# A minibinder on the strands and helix of an SseB N-terminal domain

The surface covered by this binder combines exposed β-strands with a neighbouring helix, where leucine and lysine side chains lie close together, and a rim of loops. It belongs to an SseB protein N-terminal domain-containing protein from a Lachnospiraceae bacterium. All structures and outcomes here came from computation, and no affinity was measured.

Target sequence: MENPALHLTAIYFVQELRKNPGQTMTEELKELYEEMLAHFGRGRYIVAAGQDQGIPALKGNDGQIYQPLFTDFLEFQKFNRENLFRAMVVEADKIPKLIPKESSGVVVNPLGVNVQFKLARRE

Starting binder, 87 residues: GIEKIIEALKNFAKEKGFEAEERIRNVGNWEDQAVLHLRNPNSKKLKEIYVWIFDDGEVIFSYPPSEDSKEFEKIVEEAEEVLKKLQ

In silico complex, binder last:
């Protein structure tokens, strides 16, 4: 279930982003983002599912809607402190089918590195 | 639609020792969708599988993170062979 390559690149990306807050992406940030995206696509993630099997929605800093994904059970437990959700493991390439049409994508480990990926719902 | 897929997966699950429960029909709207919860409390390696069945015939399998991923992958490969015969 672990994806250490994604974890490492996400840490570097967040660190670099903090050096230039509010600015357009530098060439280095674009390269880090593309590296993260490649690692994301090869992984498996925990999805939080409610009693109606709905996946919760989180509002990003850009005001758009994202679905949370978790790289491990500890990250999921931070999110699920009230025991409202079940943890389900899903392959990354299946995630676009599971998010709603109004979603702008996913946020990995929202209570950790909190990295967003833009994805469209696959019809 | 999806009734043939649901029935095939219920029969497959029974052959593998799982009890199948259709938990939700038409998830999120009025469209023909389903979620099956497959349970086998007697298994030491894989006690639960969750199955999402969509109106276009796509099926997505998932499992709780505490379960054995190798056993899950083995069961899913066999299930997907069953689904190919429905096409």
């Amino acid at each position: 279930m672990e994806n250490p390559a994604l974890h490492l690149t996400a840490i570097y990306f967040v660190q670099e982003l903090r050096k230039n807050p509010g600015q357009t992406m530098t060439e280095e940030l674009k390269e880090l983002y593309e590296e993260m995206l490649a690692h994301f696509g090869r992984g498996r993630y925990i999805v939080a599912a409610g009693q109606d099997q709905g996946i919760p929605a989180l509002k990003g800093n850009d005001g758009q809607i994202y679905q949370p994904l978790f790289t491990d059970f500890l990250e999921f437990q931070k999110f699920n402190r009230e025991n409202l959700f079940r943890a389900m493991v899903v392959e990354a390439d299946k995630i676009p089918k599971l998010i709603p049409k109004e979603s702008s994508g996913v946020v990995v480990n929202p209570l950790g590195v909190n990295v967003q990926f833009k994805l469209a719902r696959r019809e | 639609g999806i009734e043939k897929i649901i029935e095939a997966l219920k029969n497959f699950a029974k052959e593998k020792g799982f009890e199948a429960e259709e938990r939700i029909r038409n998830v999120g709207n009025w469209e023909d969708q389903a979620v099956l919860h497959l349970r086998n409390p007697n298994s030491k390696k894989l006690k639960e599988i969750y199955v999402w069945i969509f109106d276009d015939g796509e099926v997505i399998f998932s499992y709780p993170p505490s379960e054995d991923s190798k056993e899950f992958e083995k069961i899913v490969e066999e299930a997907e062979e069953v689904l190919k015969k429905l096409q």

The binder presented its own sheet to this surface. Its Trp52, Phe54 and Ile60 gathered around target Leu98, while Tyr63 paired backbone to backbone with target Val89. A script chose the edits, and each variant was built on and compared with the best design so far, the template. Edited residues are always the binder's, and the partners they contact are the target's.

## The lysine-bearing helix and its surroundings

The first variant changed Asp56, a loop residue salt-bridged to target Lys97, to Pro. The model's output was severely impaired binding, with no reliable docking. Proline removes the charge and restricts the backbone, and either could have unsettled this loop.

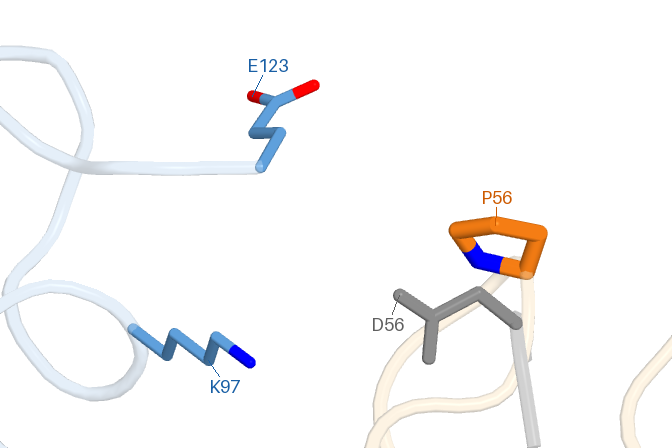
Asp56 to Pro near target Lys97 and Glu123, with the old side chain gray, the new one orange and target residues blue. Only one of the repeated predictions is pictured each time, with dashes for its possible hydrogen bonds; the text counts only contacts that most of the models share.

Next came Arg23 to Phe with Glu58 to Leu. Arg23, on the first strand, grazed Gln53; Glu58, on the fourth, lay against Lys97 and formed salt bridges with it and Arg122. Computationally, this binder compared very unfavorably with the template and found no convincing pose. I suspect the lost acid, although the edits were not separated.

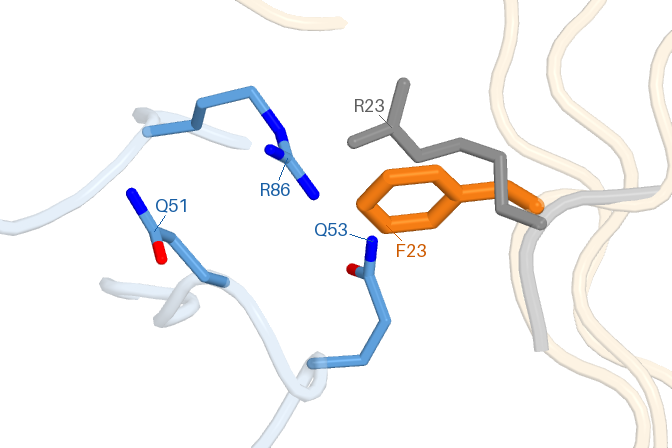
Arg23 to Phe, overlaid on the earlier pose, with target Gln51, Gln53 and Arg86.

Phe54 to Gln, Tyr63 to Asp and Glu73 to Gln arrived together. Phe54, on the third strand, rested on Lys97 and Leu98. Tyr63 lay against Val89 and hydrogen-bonded to Arg44, which also formed a salt bridge with Glu73 on the binder's second helix. The combination made for a far worse predicted binder, without a dependable pose. Hydrophobic packing and polar contacts had changed at once, so the blame could not be divided.

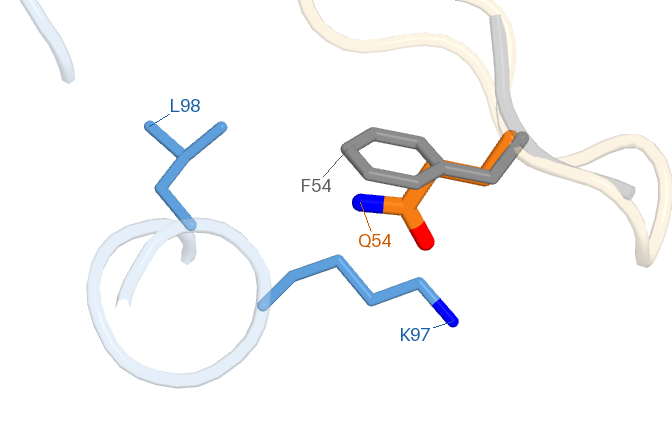
Phe54 to Gln, overlaid on the earlier pose, with target Lys97 and Leu98.

## The target's Gln53 loop and Arg86

Consider Arg23 to Lys alone, at the position that skimmed Gln53. Predicted binding was essentially unchanged, and the template stayed. Lys23 made no lasting contact, while binder Glu73 gained packing against Arg44. The arginine's glancing touch apparently contributed little.

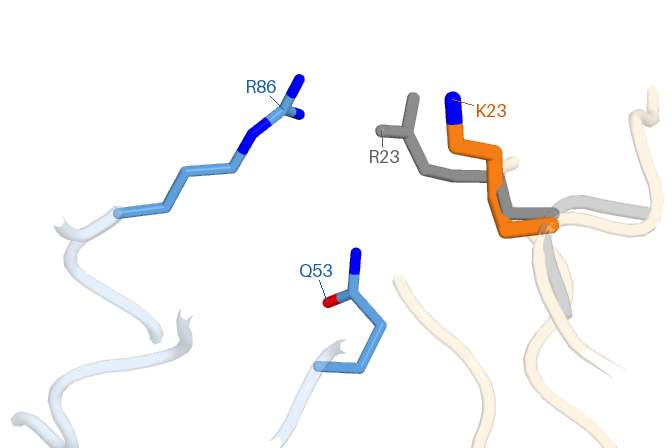
Arg23 to Lys, with target Gln53 and Arg86.

His37 to Glu altered a second-strand position that had no consistent partner. I'd call it a predicted winner, and it became the template. Glu37 just reached Arg86, so an acid near that positive charge plausibly helped. The surroundings shifted too: binder Arg23 settled against Gln51, Glu48 against Met88, and Tyr50 against Ala49 instead of Arg86, while the Val35 contact with Gln53 and the Glu73 salt bridge disappeared.

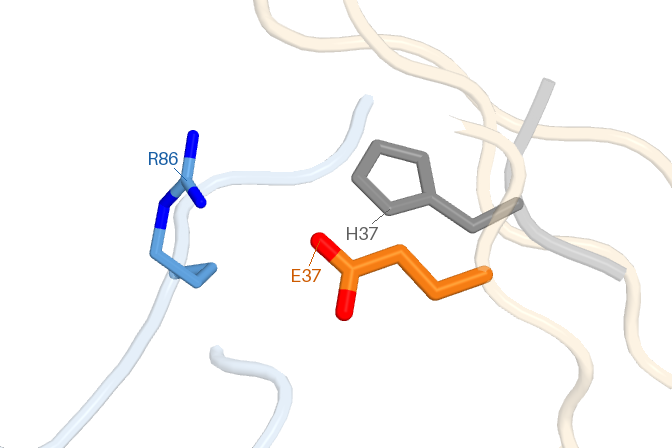
His37 to Glu, with target Arg86.

## The floor around target Met88 and Leu98

The following variant combined Glu48 to Leu, Trp52 to Tyr and Pro64 to Gly. On the third strand, Glu48 paired with Arg86 and touched Met88, and Trp52 spanned Ala49, Ile55 and Leu98; the loop residue Pro64 sat on Met88. Affinity was estimated to be far below the template's. Leu48 lay against Arg86 and Met88 but could form no salt bridge, Tyr52 kept only Leu98, and Gly64 merely brushed the target strand. New hydrogen bonds from binder Trp30 and Tyr50 apparently could not offset the lost charge and thinner packing.

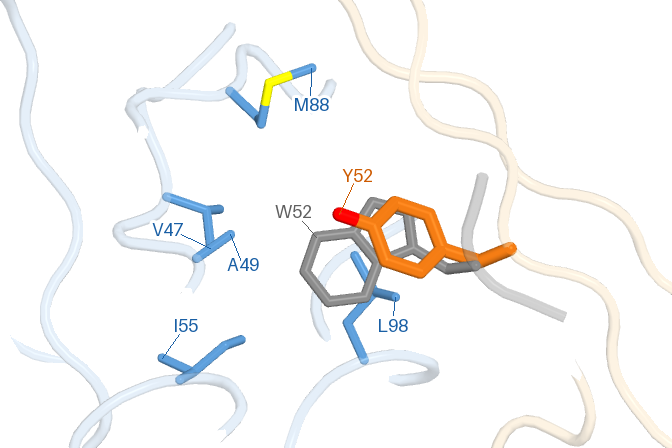
Trp52 to Tyr, with target Val47, Ala49, Ile55, Met88 and Leu98.

Phe54 to Gly, on its own, removed the ring covering Lys97 and Leu98. The model reported drastically impaired binding and could not place the binder with confidence. Glycine probably left that hydrophobic patch uncovered, and it also tends to destabilize a strand.

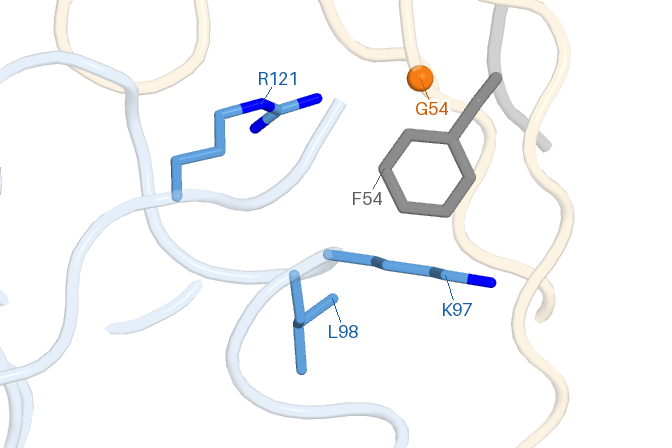
Phe54 to Gly, with target Lys97, Leu98 and Arg121.

## The strand edge at target Val89

Glu31 to Asp was paired with Tyr63 to Glu. Glu31, in a loop, had no regular partner; Tyr63 bonded to Arg44 and both leaned on and backbone-paired with Val89. Computationally, this binder compared favorably with the template and replaced it, carrying both edits forward. Glu63 kept the backbone bond and formed a salt bridge with Arg44, binder Ser62 gained Met88, and Asp31 stayed clear of the target. The salt bridge was a plausible contributor, though neither edit was tested alone.

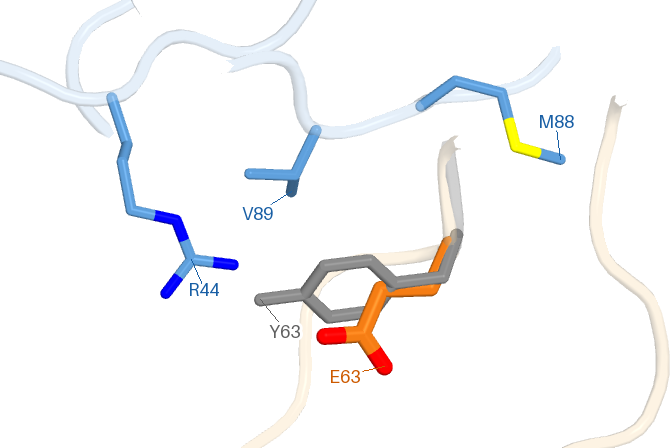
Tyr63 to Glu, with target Arg44, Met88 and Val89.

## The hydrophobic centre and bordering loops

Gln33 to Asn shortened a second-strand residue that grazed Arg121, and Phe54 to Leu replaced the ring on Lys97 and Leu98. Together they made for a much worse binder in the prediction, with no credible pose. Leucine's greasiness may not substitute for a broad aromatic face, but Asn33 confounded that reading.

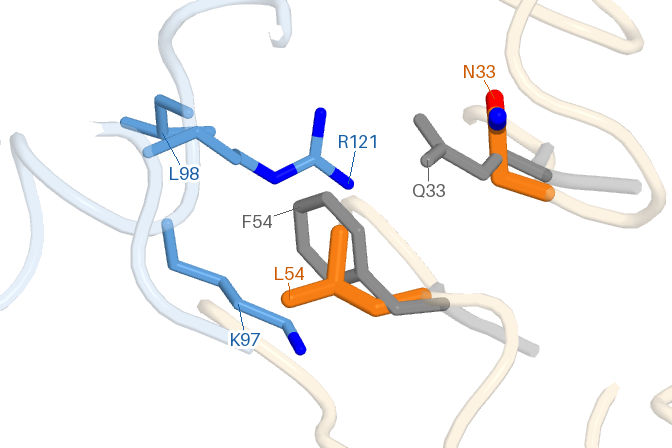
Phe54 to Leu and Gln33 to Asn, overlaid on the earlier pose, with target Lys97, Leu98 and Arg121.

Now take Asn29 to Phe with Tyr50 to Thr. The loop residue Asn29 lay on Pro100, and Tyr50, on the third strand, covered Ala49 and Met88. The pair badly hurt predicted binding. Phe29 retained Pro100, and Thr50 kept Met88 and hydrogen-bonded to Arg86, but lost Ala49. Binder Trp52 traded Ala49 and Ile55 for Gln53, and Pro64 left Met88, suggesting that the central packing had loosened.

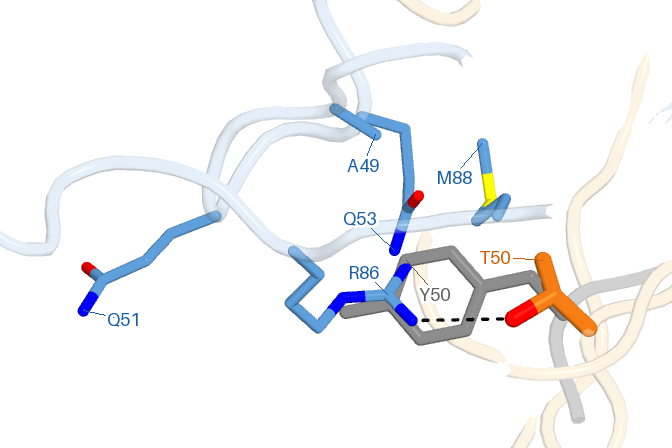
Tyr50 to Thr, with target Ala49, Gln51, Gln53, Arg86 and Met88.

Val27 to His, at a loop position skimming Asp52 and Gln53, accompanied Phe54 to Asp over Lys97 and Leu98. I'd call this a heavy predicted loser, and no trustworthy complex emerged. An acid might seem suited to Lys97, but it would cover Leu98 poorly. The share owed to His27 remained unknown.

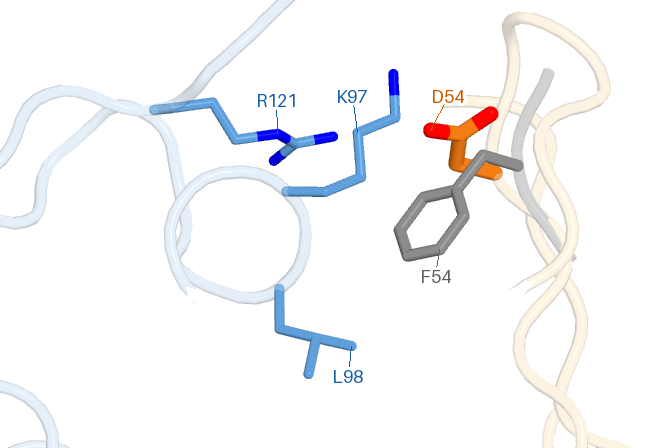
Phe54 to Asp, overlaid on the earlier pose, with target Lys97, Leu98 and Arg121.

Phe54 to Ser put a small polar group in place of the same ring on Lys97 and Leu98, with no other edit. Estimated affinity fell far below the template's, and the docking was uncertain. Since serine is less flexible than glycine yet also failed, the missing ring seemed the likelier common cause.

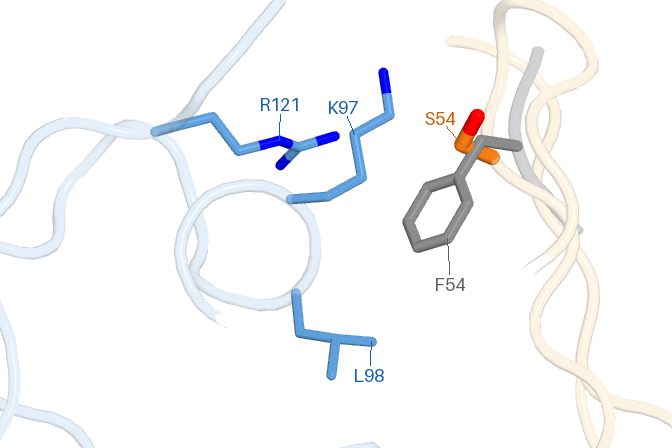
Phe54 to Ser, overlaid on the earlier pose, with target Lys97, Leu98 and Arg121.

Asn29 to Trp enlarged the residue on Pro100, while Phe61 to Pro changed a fourth-strand residue in marginal contact with Val89. The model returned greatly impaired binding and no settled pose. Proline lacks an amide hydrogen and could have disrupted the strand that pairs with the target, although both variants with an aromatic at 29 fared badly.

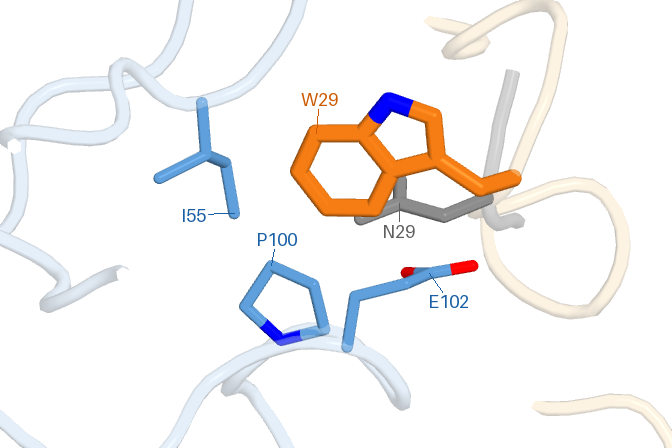
Asn29 to Trp, with target Ile55, Pro100 and Glu102.

Tyr50 to Phe, Phe54 to Tyr and Ile60 to Val came as a set. Tyr50 covered Ala49 and Met88, Phe54 covered Lys97 and Leu98, and Ile60, on the fourth strand, nestled among Lys94, Lys97 and Leu98. Computationally, the variant bound far less favorably than the template, with no reliable placement. Moving a hydroxyl between rings and trimming a methyl group may together have spoiled a close fit.

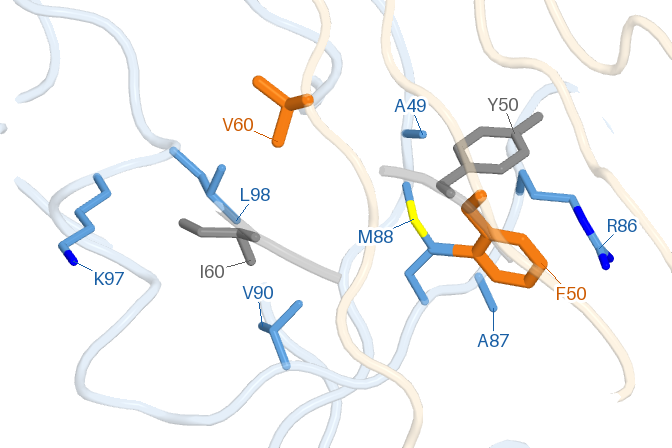
Tyr50 to Phe and Ile60 to Val, with target Ala49, Arg86, Ala87, Met88, Val90, Lys97 and Leu98.

## The rim and its adjoining contacts

Another variant combined Arg23 to Lys, Trp30 to Phe and Glu63 to Lys. Arg23 now sat near the like-charged Arg86, the loop residue Trp30 lay on Gly54 and Ile55, and Glu63 held Arg44 and the Val89 backbone. These edits made for a better predicted binder, and all entered the template.

Lys23 grazed Gln51, Phe30 packed against Pro100, and binder Trp52 exchanged Ile55 for Met88, which Ser62 released. Lys63 lost the salt bridge but kept the backbone bond, so an acid there was evidently dispensable. Repacking or reduced repulsion from Arg86 may have helped, but no single edit could be credited.

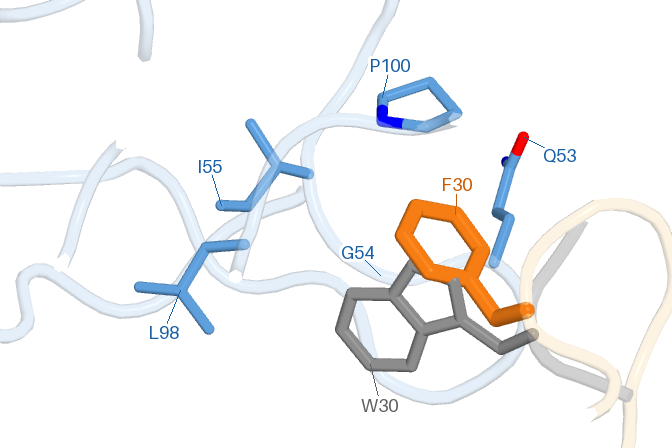
Trp30 to Phe, with target Gln53, Gly54, Ile55, Leu98 and Pro100.

Turn to Glu48 to Arg, a charge reversal at the residue that paired with Arg86 and touched Met88. It sharply hurt predicted binding. The binder adopted a different pose, with Arg48 salt-bridged to Glu123 and close to the like-charged Arg121. Losing the acid beside Arg86, as in the Leu48 variant, probably undermined the original arrangement, with repulsion adding to the cost.

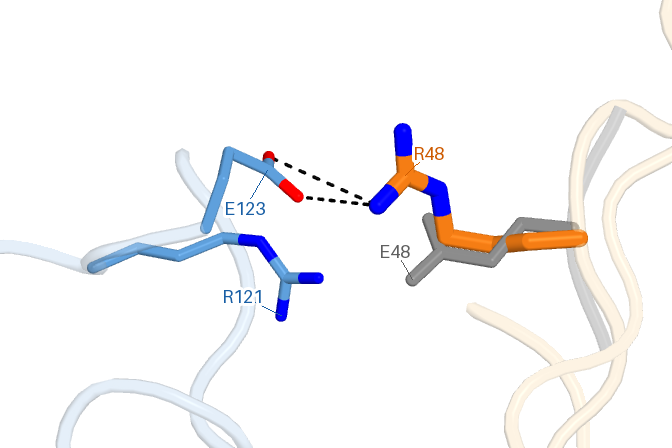
Glu48 to Arg, with the old binder overlaid on the new pose, beside target Arg121 and Glu123.

Glu48 to Arg then appeared with Asp32 to Glu and Phe61 to Tyr. Glu48 held Arg86 and Met88, the loop residue Asp32 paired with Arg121 near the like-charged Glu123, and Phe61 skimmed Val89. I'd call the set a major loser in the model, which found no secure pose. The reversal had been damaging alone, so little could be learned about its companions.

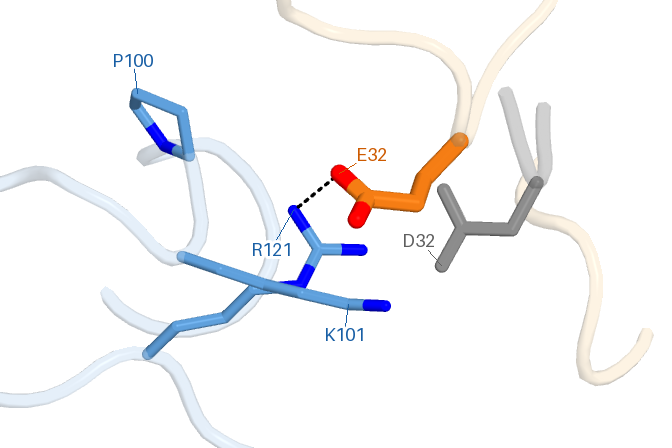
Asp32 to Glu, with target Pro100, Lys101 and Arg121.

Phe30 to Val and Ile60 to Val shrank the side chains on Pro100 and on Lys94, Lys97 and Leu98, respectively. The estimated affinity was much lower than the template's. The binder docked differently, leaving Val30 without a stable partner and Val60 against Ala49 and Gly50. Reduced hydrophobic bulk at one or both sites probably released the original pose.

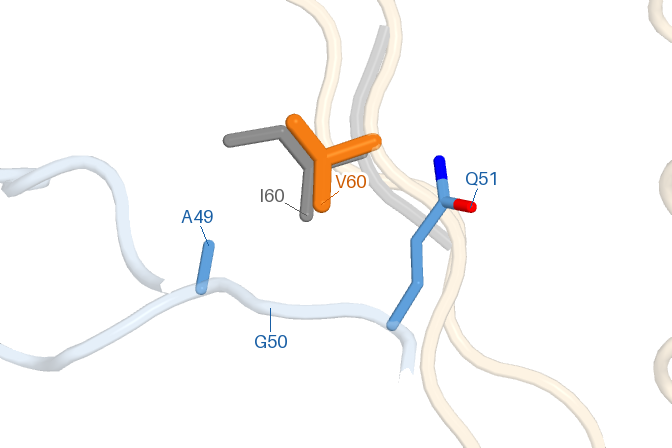
Ile60 to Val, with the old binder overlaid on the new pose, beside target Ala49, Gly50 and Gln51.

Asp32 to Tyr removed the acid paired with Arg121, and Ile60 to Gln made the residue among Lys94, Lys97 and Leu98 polar. The model's output was strongly impaired binding without a believable pose. Either the lost salt bridge or an amide in the hydrophobic patch could have accounted for it.

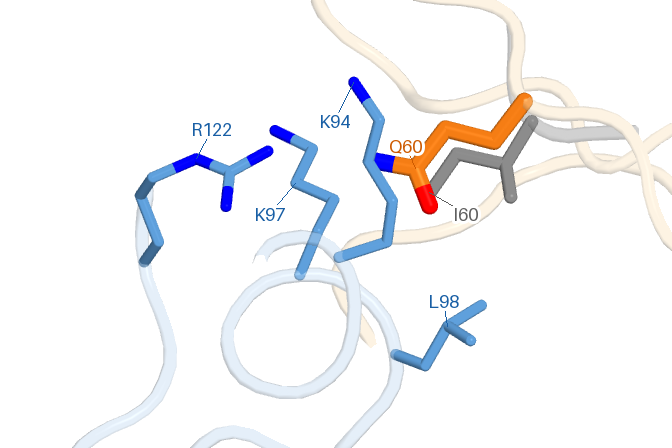
Ile60 to Gln, overlaid on the earlier pose, with target Lys94, Lys97, Leu98 and Arg122.

## What this surface asks of a binder

The best design differed from the start by Arg23 to Lys, Trp30 to Phe, Glu31 to Asp, His37 to Glu and Tyr63 to Lys. It was predicted to bind far better than the start, through a confidently modelled interface.

Its sequence: GIEKIIEALKNFAKEKGFEAEEKIRNVGNFDDQAVLELRNPNSKKLKEIYVWIFDDGEVIFSKPPSEDSKEFEKIVEEAEEVLKKLQ

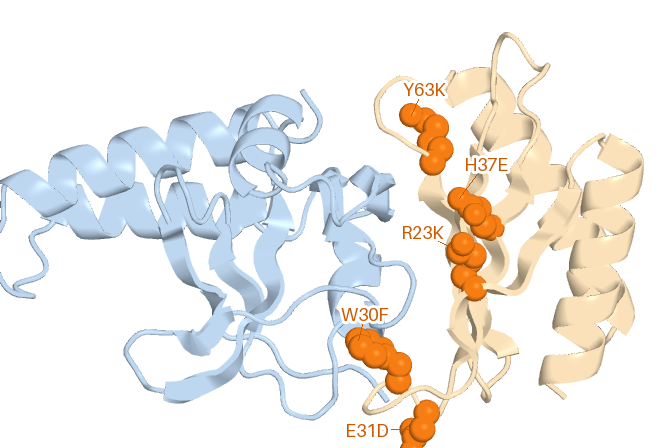
The whole final complex, with the target pale blue, the binder pale orange and side chains that differ from the start as orange spheres.

The predictions favored a well-filled hydrophobic centre. Binder Phe54 on target Lys97 and Leu98 had the strongest support, since every variant replacing it fared far worse, including both single edits. Beside it, Ile60 packed against the same helix, Trp52 covered Val47, Met88, Val90 and Leu98, and Tyr50 covered Ala49 and Met88. These appeared to need their bulk, though they were only edited in combinations.

Around that centre, the predictions favored acids facing the target's basic residues: binder Glu37 and Glu48 at Arg86, Asp56 at Lys97, Glu58 at Lys94 and Arg122, and Asp32 at Arg121. Position 63 accepted either charge while keeping its backbone bond to target Val89. Binder Pro64 and Pro65 packed alongside that pairing, the latter never edited, and Phe30 covered target Pro100.

The changes to avoid, by these predictions, were shrinking the central side chains or making them polar, removing or reversing the acid at 48, and introducing proline at 56 or, less certainly, within the pairing strand.